Scientist: The target is a thiol-disulfide isomerase/thioredoxin from Oxalobacteraceae.

Target sequence: MPVLIIDNENRPQLAQILAEDGWVVACLCAAWCGSCREYQTSFTALAHRHPDTRFVWIDIEDQADLMDDLDVDNFPTLLIQRGQIVTFLGPVELDLRLAERIFLAQHTKNPAELAADAFSTAERRKWQSNGNLVLRLQNSASKMSAE

Starting minibinder: SRPLEGLSGAELARELERKRRRRERRSRHFKIRLLRRLLRIHAGEPGSRMIRQARAALEQALVEDEADEARRRAAQ

Structure prediction before any mutation:
């Protein structure tokens, strides 16, 4: 399954996947970051190995109204979410093997385990309030309607 | 911002352009904030490719922001 490059027209597709309790693996990057762009080929290869999961690419500057206020400390940053639960948010230092291991560690857990982990630390709780793509997609849609 | 309902062609075009410029300004301010954060966090790595690119992007964004502010002041 190809990587979905997020734009203003395909956000509903991302929202639908999450509404159905689907798995999303998002790579957060910026256009000015050349090494981040080079990582995109490896990310595409990873997506082909996991066809039951939607892999997406988000340029956080292009999608600023969606990604506003997200604290990103490095590029690329990996965001893994199933339905309403953010299971990982952090930098991966251009390391495809690490990214795949992190994803598989989350993907093998049942929903009860994912929920317990999501609230197990202050950092993981912050992922839910700050990194949750469902909330961000809802908020950005609401802002567009009000404008 | 002014609702778009009932606007004529010329009024609509002006209001759409104002909304577009406002969105661009917000996006640029987010980019500046993000770039400053990255440069602060990675101050110990001043020569890395990513940090050199981030610094160049920040410099460009600040120039654009100053130009936008000057245009807004001239229009008042």
């Amino acid at each position: 399954m190809p990587v979905l490059i997020i734009d203003n027209e395909n956000r509903p597709q991302l929202a639908q996947i999450l509404a159905e309790d689907g798995w999303v693996v998002a790579c957060l990057c910026a256009a000015w970051c050349g090494s981040c762009r080079e990582y995109q080929t490896s990310f595409t290869a990873l997506a082909h190995r996991h066809p039951d999961t939607r892999f997406v690419w988000i340029d956080i500057e292009d999608q600023a109204d969606l990604m506003d206020d997200l604290d990103v400390d490095n590029f690329p940053t990996l965001l893994i979410q199933r339905g309403q639960i953010v299971t990982f948010l952090g930098p991966v230092e251009l390391d495809l093997r690490l990214a795949e291991r992190i994803f598989l560690a989350q993907h093998t857990k049942n929903p009860a385990e994912l929920a317990a982990d999501a609230f197990s630390t202050a950092e993981r709780r912050k992922w839910q309030s700050n990194g949750n793509l469902v909330l961000r997609l809802q908020n950005s849609a609401s802002k567009m309607s009000a404008e | 911002s002014r609702p778009l309902e009932g606007l004529s062609g010329a009024e609509l075009a002006r209001e759409l352009e104002r909304k577009r410029r406002r969105r661009e300004r917000r996006s640029r301010h987010f980019k500046i904030r993000l770039l400053r954060r990255l440069l602060r966090i990675h101050a110990g790595e001043p020569g890395s490719r990513m940090i050199r690119q981030a610094r160049a992007a920040l410099e460009q964004a600040l120039v654009e922001d100053e130009a936008d502010e000057a245009r807004r002041r001239a229009a008042q």

All structures and outcomes here are computed, and none has experimental support.

What does Phe30Lys do to the binder?

Colleague: It is predicted to weaken binding greatly. Phe30, in the binder's first helix, rests against the target's Ile60, Ala64 and Asp68, whereas the lysine design has no reliable placement. A flexible, charged chain probably cannot replace the ring's broad nonpolar surface, even with an aspartate nearby.

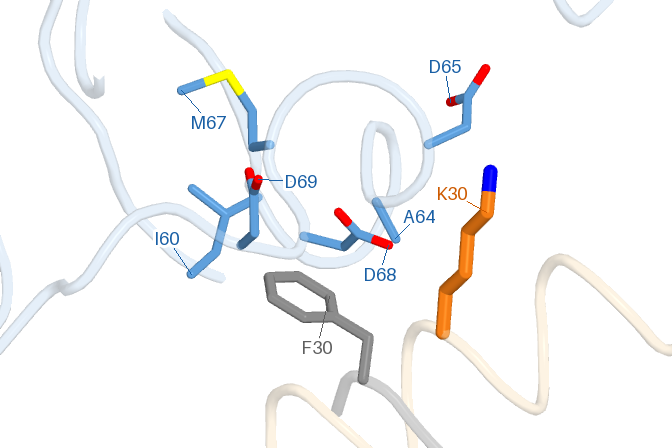
Phe30Lys near the target's Ile60, Ala64 and Asp68, with the old side chain gray, the new one orange and target residues blue. Each close-up shows one of several predicted models, with close polar atoms joined by dashes; a bond that most other predictions lack is treated as absent in the text.

Scientist: What about Ser27Phe, in the same helix?

Colleague: That design is far inferior by the score. Serine only grazes the target's Glu61 and Ala64, and with phenylalanine the binding arrangement becomes uncertain. A bulky hydrophobic ring may be a poor match for this acidic stretch.

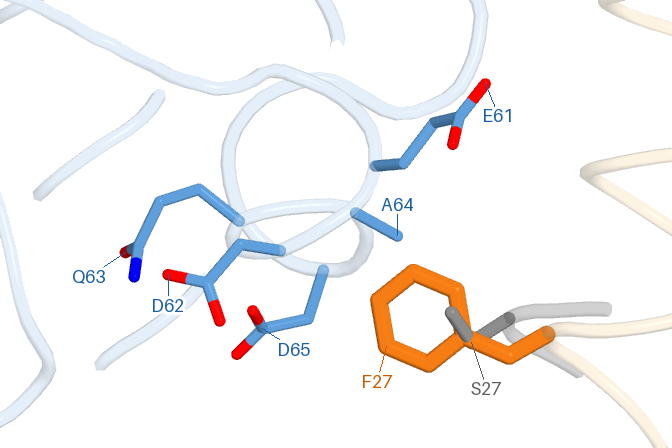
Ser27Phe laid onto the earlier pose, near the target's Glu61, Asp62 and Ala64.

Scientist: And Gln53Glu, in the second helix?

Colleague: It is predicted to strengthen binding, and this design becomes the running best. Both side chains lie against the target's Trp32 and hydrogen-bond to the backbone of its Gly34. The substitution adds a negative charge at nearly the same size, but the unchanged contacts do not explain the gain.

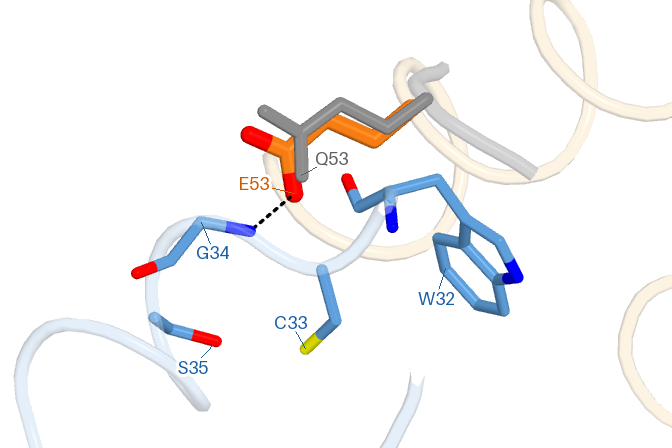
Gln53Glu beside the target's Trp32 and Gly34.

Scientist: With Glu53 in place, how does Leu34Tyr fare?

Colleague: We expect a weaker binder, so Leu34 stays. This first-helix leucine sits against the target's Ile60 and Phe75. Tyrosine keeps both and adds packing and a backbone hydrogen bond with the target's Val72, but the binder's Leu38 loses touch with Phe75. The larger ring may gain its contacts at a neighbor's expense.

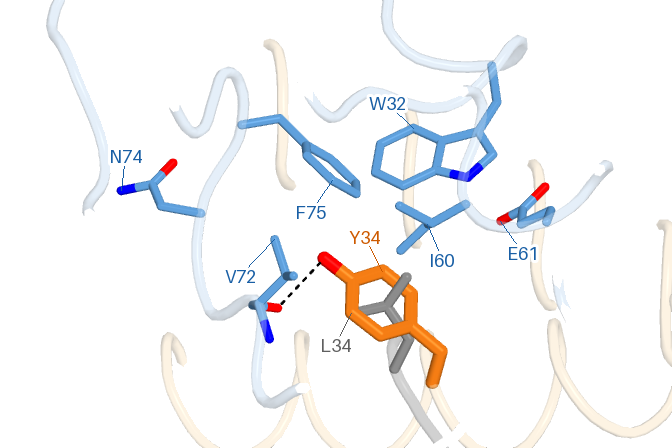
Leu34Tyr among the target's Ile60, Val72 and Phe75.

Scientist: What happens with Ala57Met?

Colleague: It is inferior to the running best by the score. Alanine and methionine both meet the target's Trp32 from the second helix, so the longer chain finds no new partner. It may crowd the tryptophan, though the contacts leave the cause open.

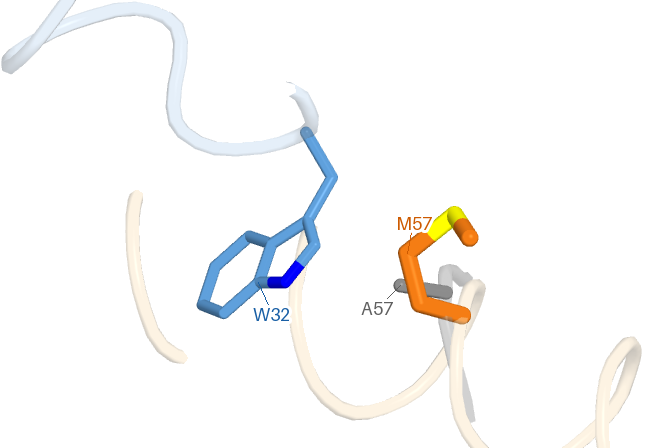
Ala57Met next to the target's Trp32.

Scientist: How does Ser27Gln compare?

Colleague: This design is expected to be a stronger binder and takes over as the running best. In the Glu53 design, Ser27 hydrogen-bonds to the backbone of the target's Glu61. Glutamine instead reaches the backbone of Asp62 and lies against Ala64. Its length and polar tip plausibly suit this site, extending the contact while still offering a hydrogen bond.

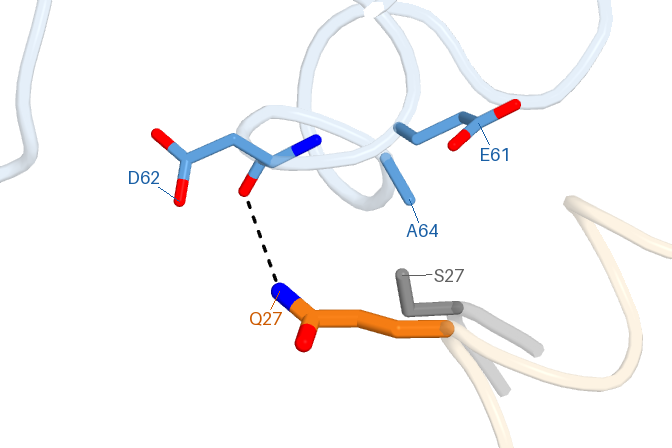
Ser27Gln near the target's Glu61, Asp62 and Ala64.

Scientist: Keeping Gln27 and Glu53, what does Leu38Glu do?

Colleague: Predicted binding is much weaker. Leu38, in the first helix, nestles among the target's Trp32, Asp73 and Phe75, and the glutamate design settles into no dependable pose. Putting a negative charge between two aromatic rings and beside an aspartate is likely to be costly.

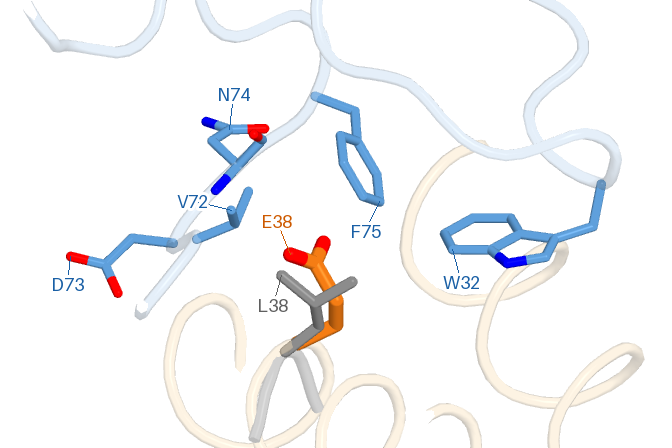
Leu38Glu laid onto the earlier pose, near the target's Trp32, Asp73 and Phe75.

Scientist: And Arg49Glu, in the second helix?

Colleague: By the score, it is far inferior. Arginine lies against the target's Gly34 and forms a salt bridge with its Glu38. Glutamate puts a like charge near that same residue, probably turning attraction into repulsion. The binder's Gln27 also loses its packing against the target's Ala64.

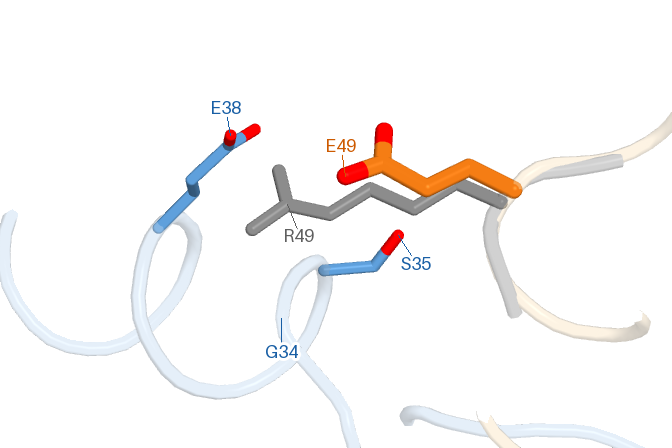
Arg49Glu near the target's Gly34 and Glu38.

Scientist: What comes of Leu35Arg/Met50Phe?

Colleague: Together they are predicted to strengthen binding, giving a new running best. In the first helix, Arg35 keeps leucine's contact with the target's Trp32 and adds a salt bridge to its Glu61. In the second, Phe50 keeps methionine's contacts with the target's Trp32 and Phe75, while trading Asn74 for Cys33.

Elsewhere, the binder's Gln27 gains a hydrogen bond to the Glu61 backbone, its Lys31 loses a salt bridge to Glu61, and its Leu34 no longer touches Phe75. Arginine suits a site with both a ring and an acid, and phenylalanine suits aromatic neighbors, but neither substitution can be credited alone.

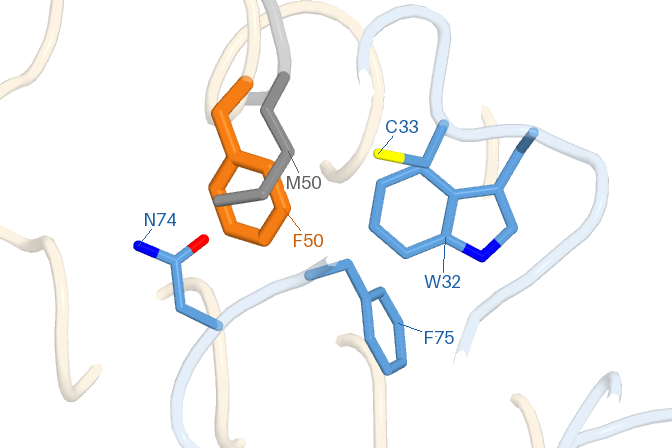
Met50Phe beside the target's Trp32, Cys33, Asn74 and Phe75.

Scientist: With that pair carried forward, what about Glu66Ala?

Colleague: It is about level by the score, so the running best stands. Neither side chain at this second-helix position makes a lasting contact with the target, which probably explains why the charge matters little.

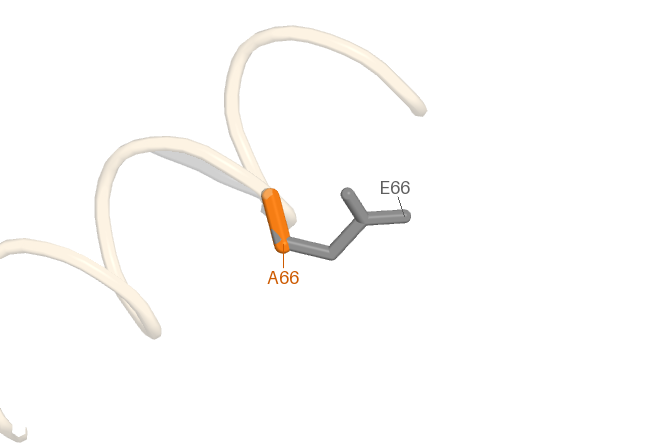
Glu66Ala, with no target residue close enough to be drawn.

Scientist: And Ser1Phe, in the loop at the binder's start?

Colleague: Predicted binding is essentially unchanged, and Ser1 stays. Serine just brushes the target's Ala146, while phenylalanine finds no stable partner. The binder's Lys19 picks up packing against the target's Glu147, without evident benefit.

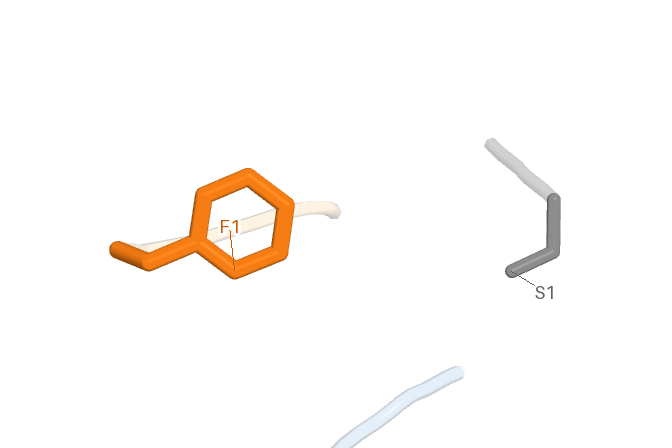
Ser1Phe with the old binder laid onto the new pose and no target residue close enough to be drawn.

Scientist: How does Lys19Arg/Glu45Gln do?

Colleague: We expect a binder of similar strength, and the pair is not kept. In the first helix, Arg19 preserves lysine's charge and its hydrogen bond to the backbone of the target's Glu147. Loop position 45 has no persistent target contact either way. The binder's Ser1 gains a backbone hydrogen bond with the target's Ala146, to little apparent effect.

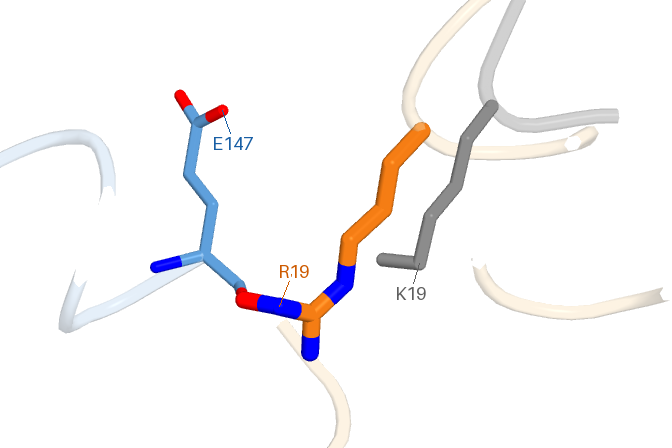
Lys19Arg near the target's Glu147.

Scientist: What does Phe50Asn change?

Colleague: The design is roughly equal by the score, so Phe50 remains. The ring's packing against the target's Trp32, Cys33 and Phe75 gives way to hydrogen bonds with its Ser35, Asn74 and the backbone of Phe75. The binder's Leu34 also regains contact with Phe75. These interactions seem to offset the lost packing, so an aromatic ring appears optional here.

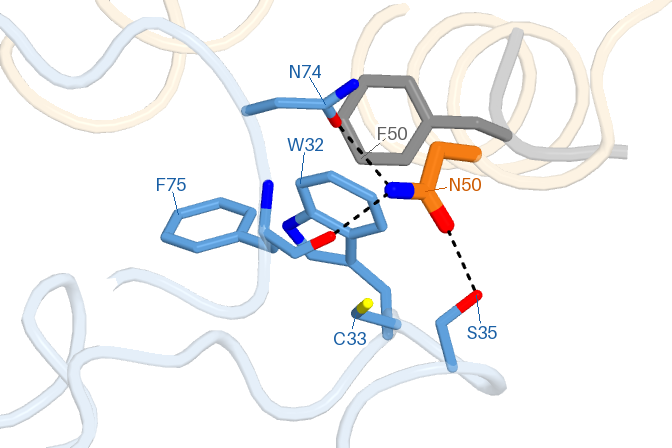
Phe50Asn among the target's Trp32, Cys33, Ser35, Asn74 and Phe75.

Scientist: And Leu34Val?

Colleague: It is predicted to leave binding about the same, and the running best holds. Leucine here touches the target's Ile60 and Glu61, while valine keeps only Ile60. Considering tyrosine too, this position seems to accept a smaller aliphatic chain more readily than a large polar ring.

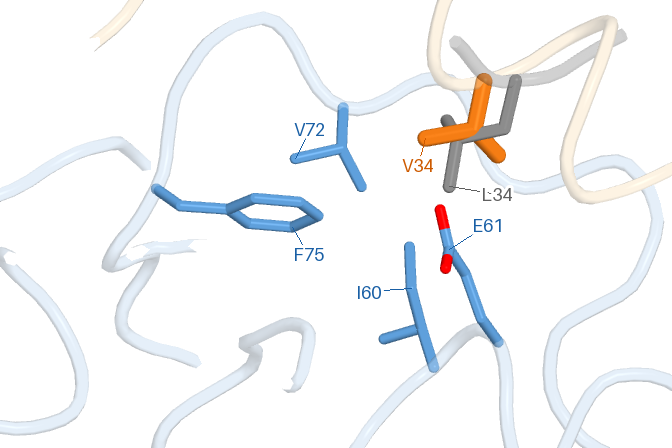
Leu34Val near the target's Ile60 and Glu61.

Scientist: What is the outcome for Ala54Gln?

Colleague: A much weaker binder is expected. Alanine, in the second helix, sits snugly against the target's Trp32, whereas glutamine only skims Trp32 and Cys33. The binder's Arg35, His42 and Arg49 lose their packing against the target's Trp32, Asn74 and Gly34, respectively. The binder's Leu58 now meets Trp32 and its Lys19 packs against Glu147, but these evidently do not compensate. The larger side chain probably disturbs the fit around the tryptophan.

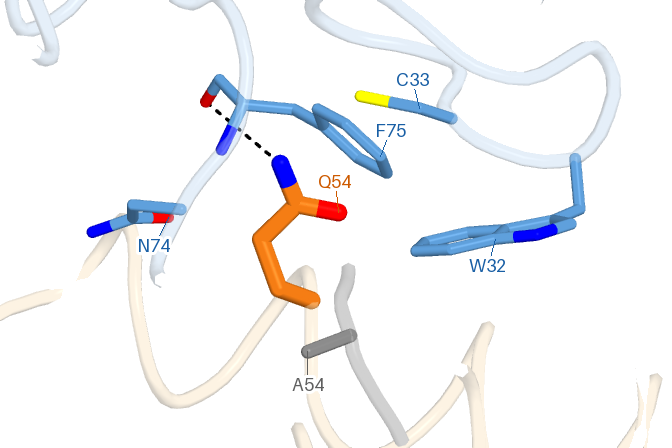
Ala54Gln with the old binder laid onto the new pose, near the target's Trp32 and Cys33.

Scientist: What about Ser1Pro/Gln27Met?

Colleague: The pair is predicted to weaken binding sharply and is not kept. Beforehand, Ser1 only grazes the target's Ala146, while Gln27 hydrogen-bonds to the backbones of its Glu61 and Asp62. Afterward, no trustworthy pose emerges. Methionine's side chain cannot donate those bonds, which is a plausible cause, but proline's share cannot be separated out.

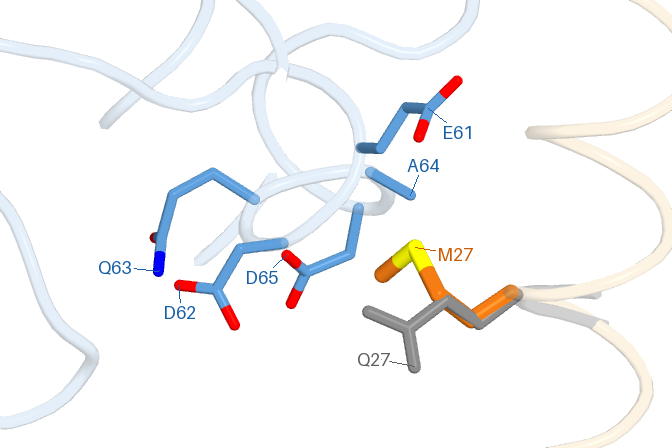
Gln27Met laid onto the earlier pose, near the target's Glu61, Asp62 and Ala64.

Scientist: Which design is best overall?

Colleague: The one carrying Ser27Gln/Leu35Arg/Met50Phe/Gln53Glu. It is far superior to the start by the score, and its interface is predicted with confidence.

Final sequence: SRPLEGLSGAELARELERKRRRRERRQRHFKIRLRRRLLRIHAGEPGSRFIREARAALEQALVEDEADEARRRAAQ

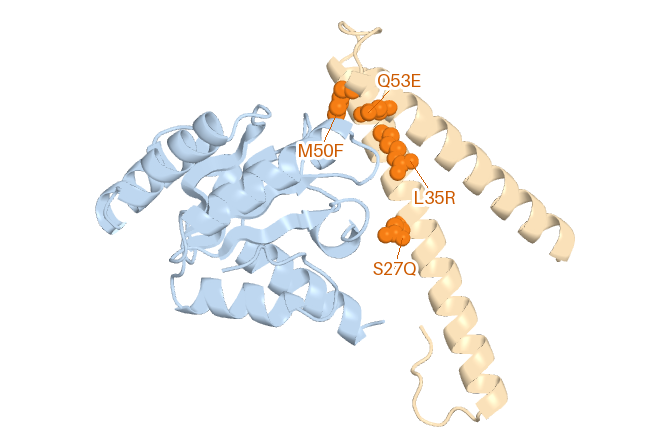
The final complex, with the target pale blue, the binder pale orange and side chains that differ from the start as orange spheres.

Scientist: What does this target want from a binder?

Colleague: The predictions favor a close fit around the target's Trp32 and the nearby Phe75 and Ile60. On the binder, that means nonpolar packing from Phe30 and Leu38, leucine or valine at 34, and small alanines at 54 and 57. Position 50 can either pack with phenylalanine or hydrogen-bond with asparagine.

Around that core, they favor glutamine at 27 and glutamate at 53 for hydrogen bonds to the target's backbone, and Arg49 opposite the target's Glu38. Arg35 pairs with the target's Glu61, though its benefit is seen only together with Phe50. The binder's Arg26 and Arg37 also meet target acids, but their importance is untested.

The predictions argue against replacing Phe30 or Leu38 with charged residues, reversing the charge at 49, placing large rings at 27 or 34, and enlarging the alanines beside the target's Trp32.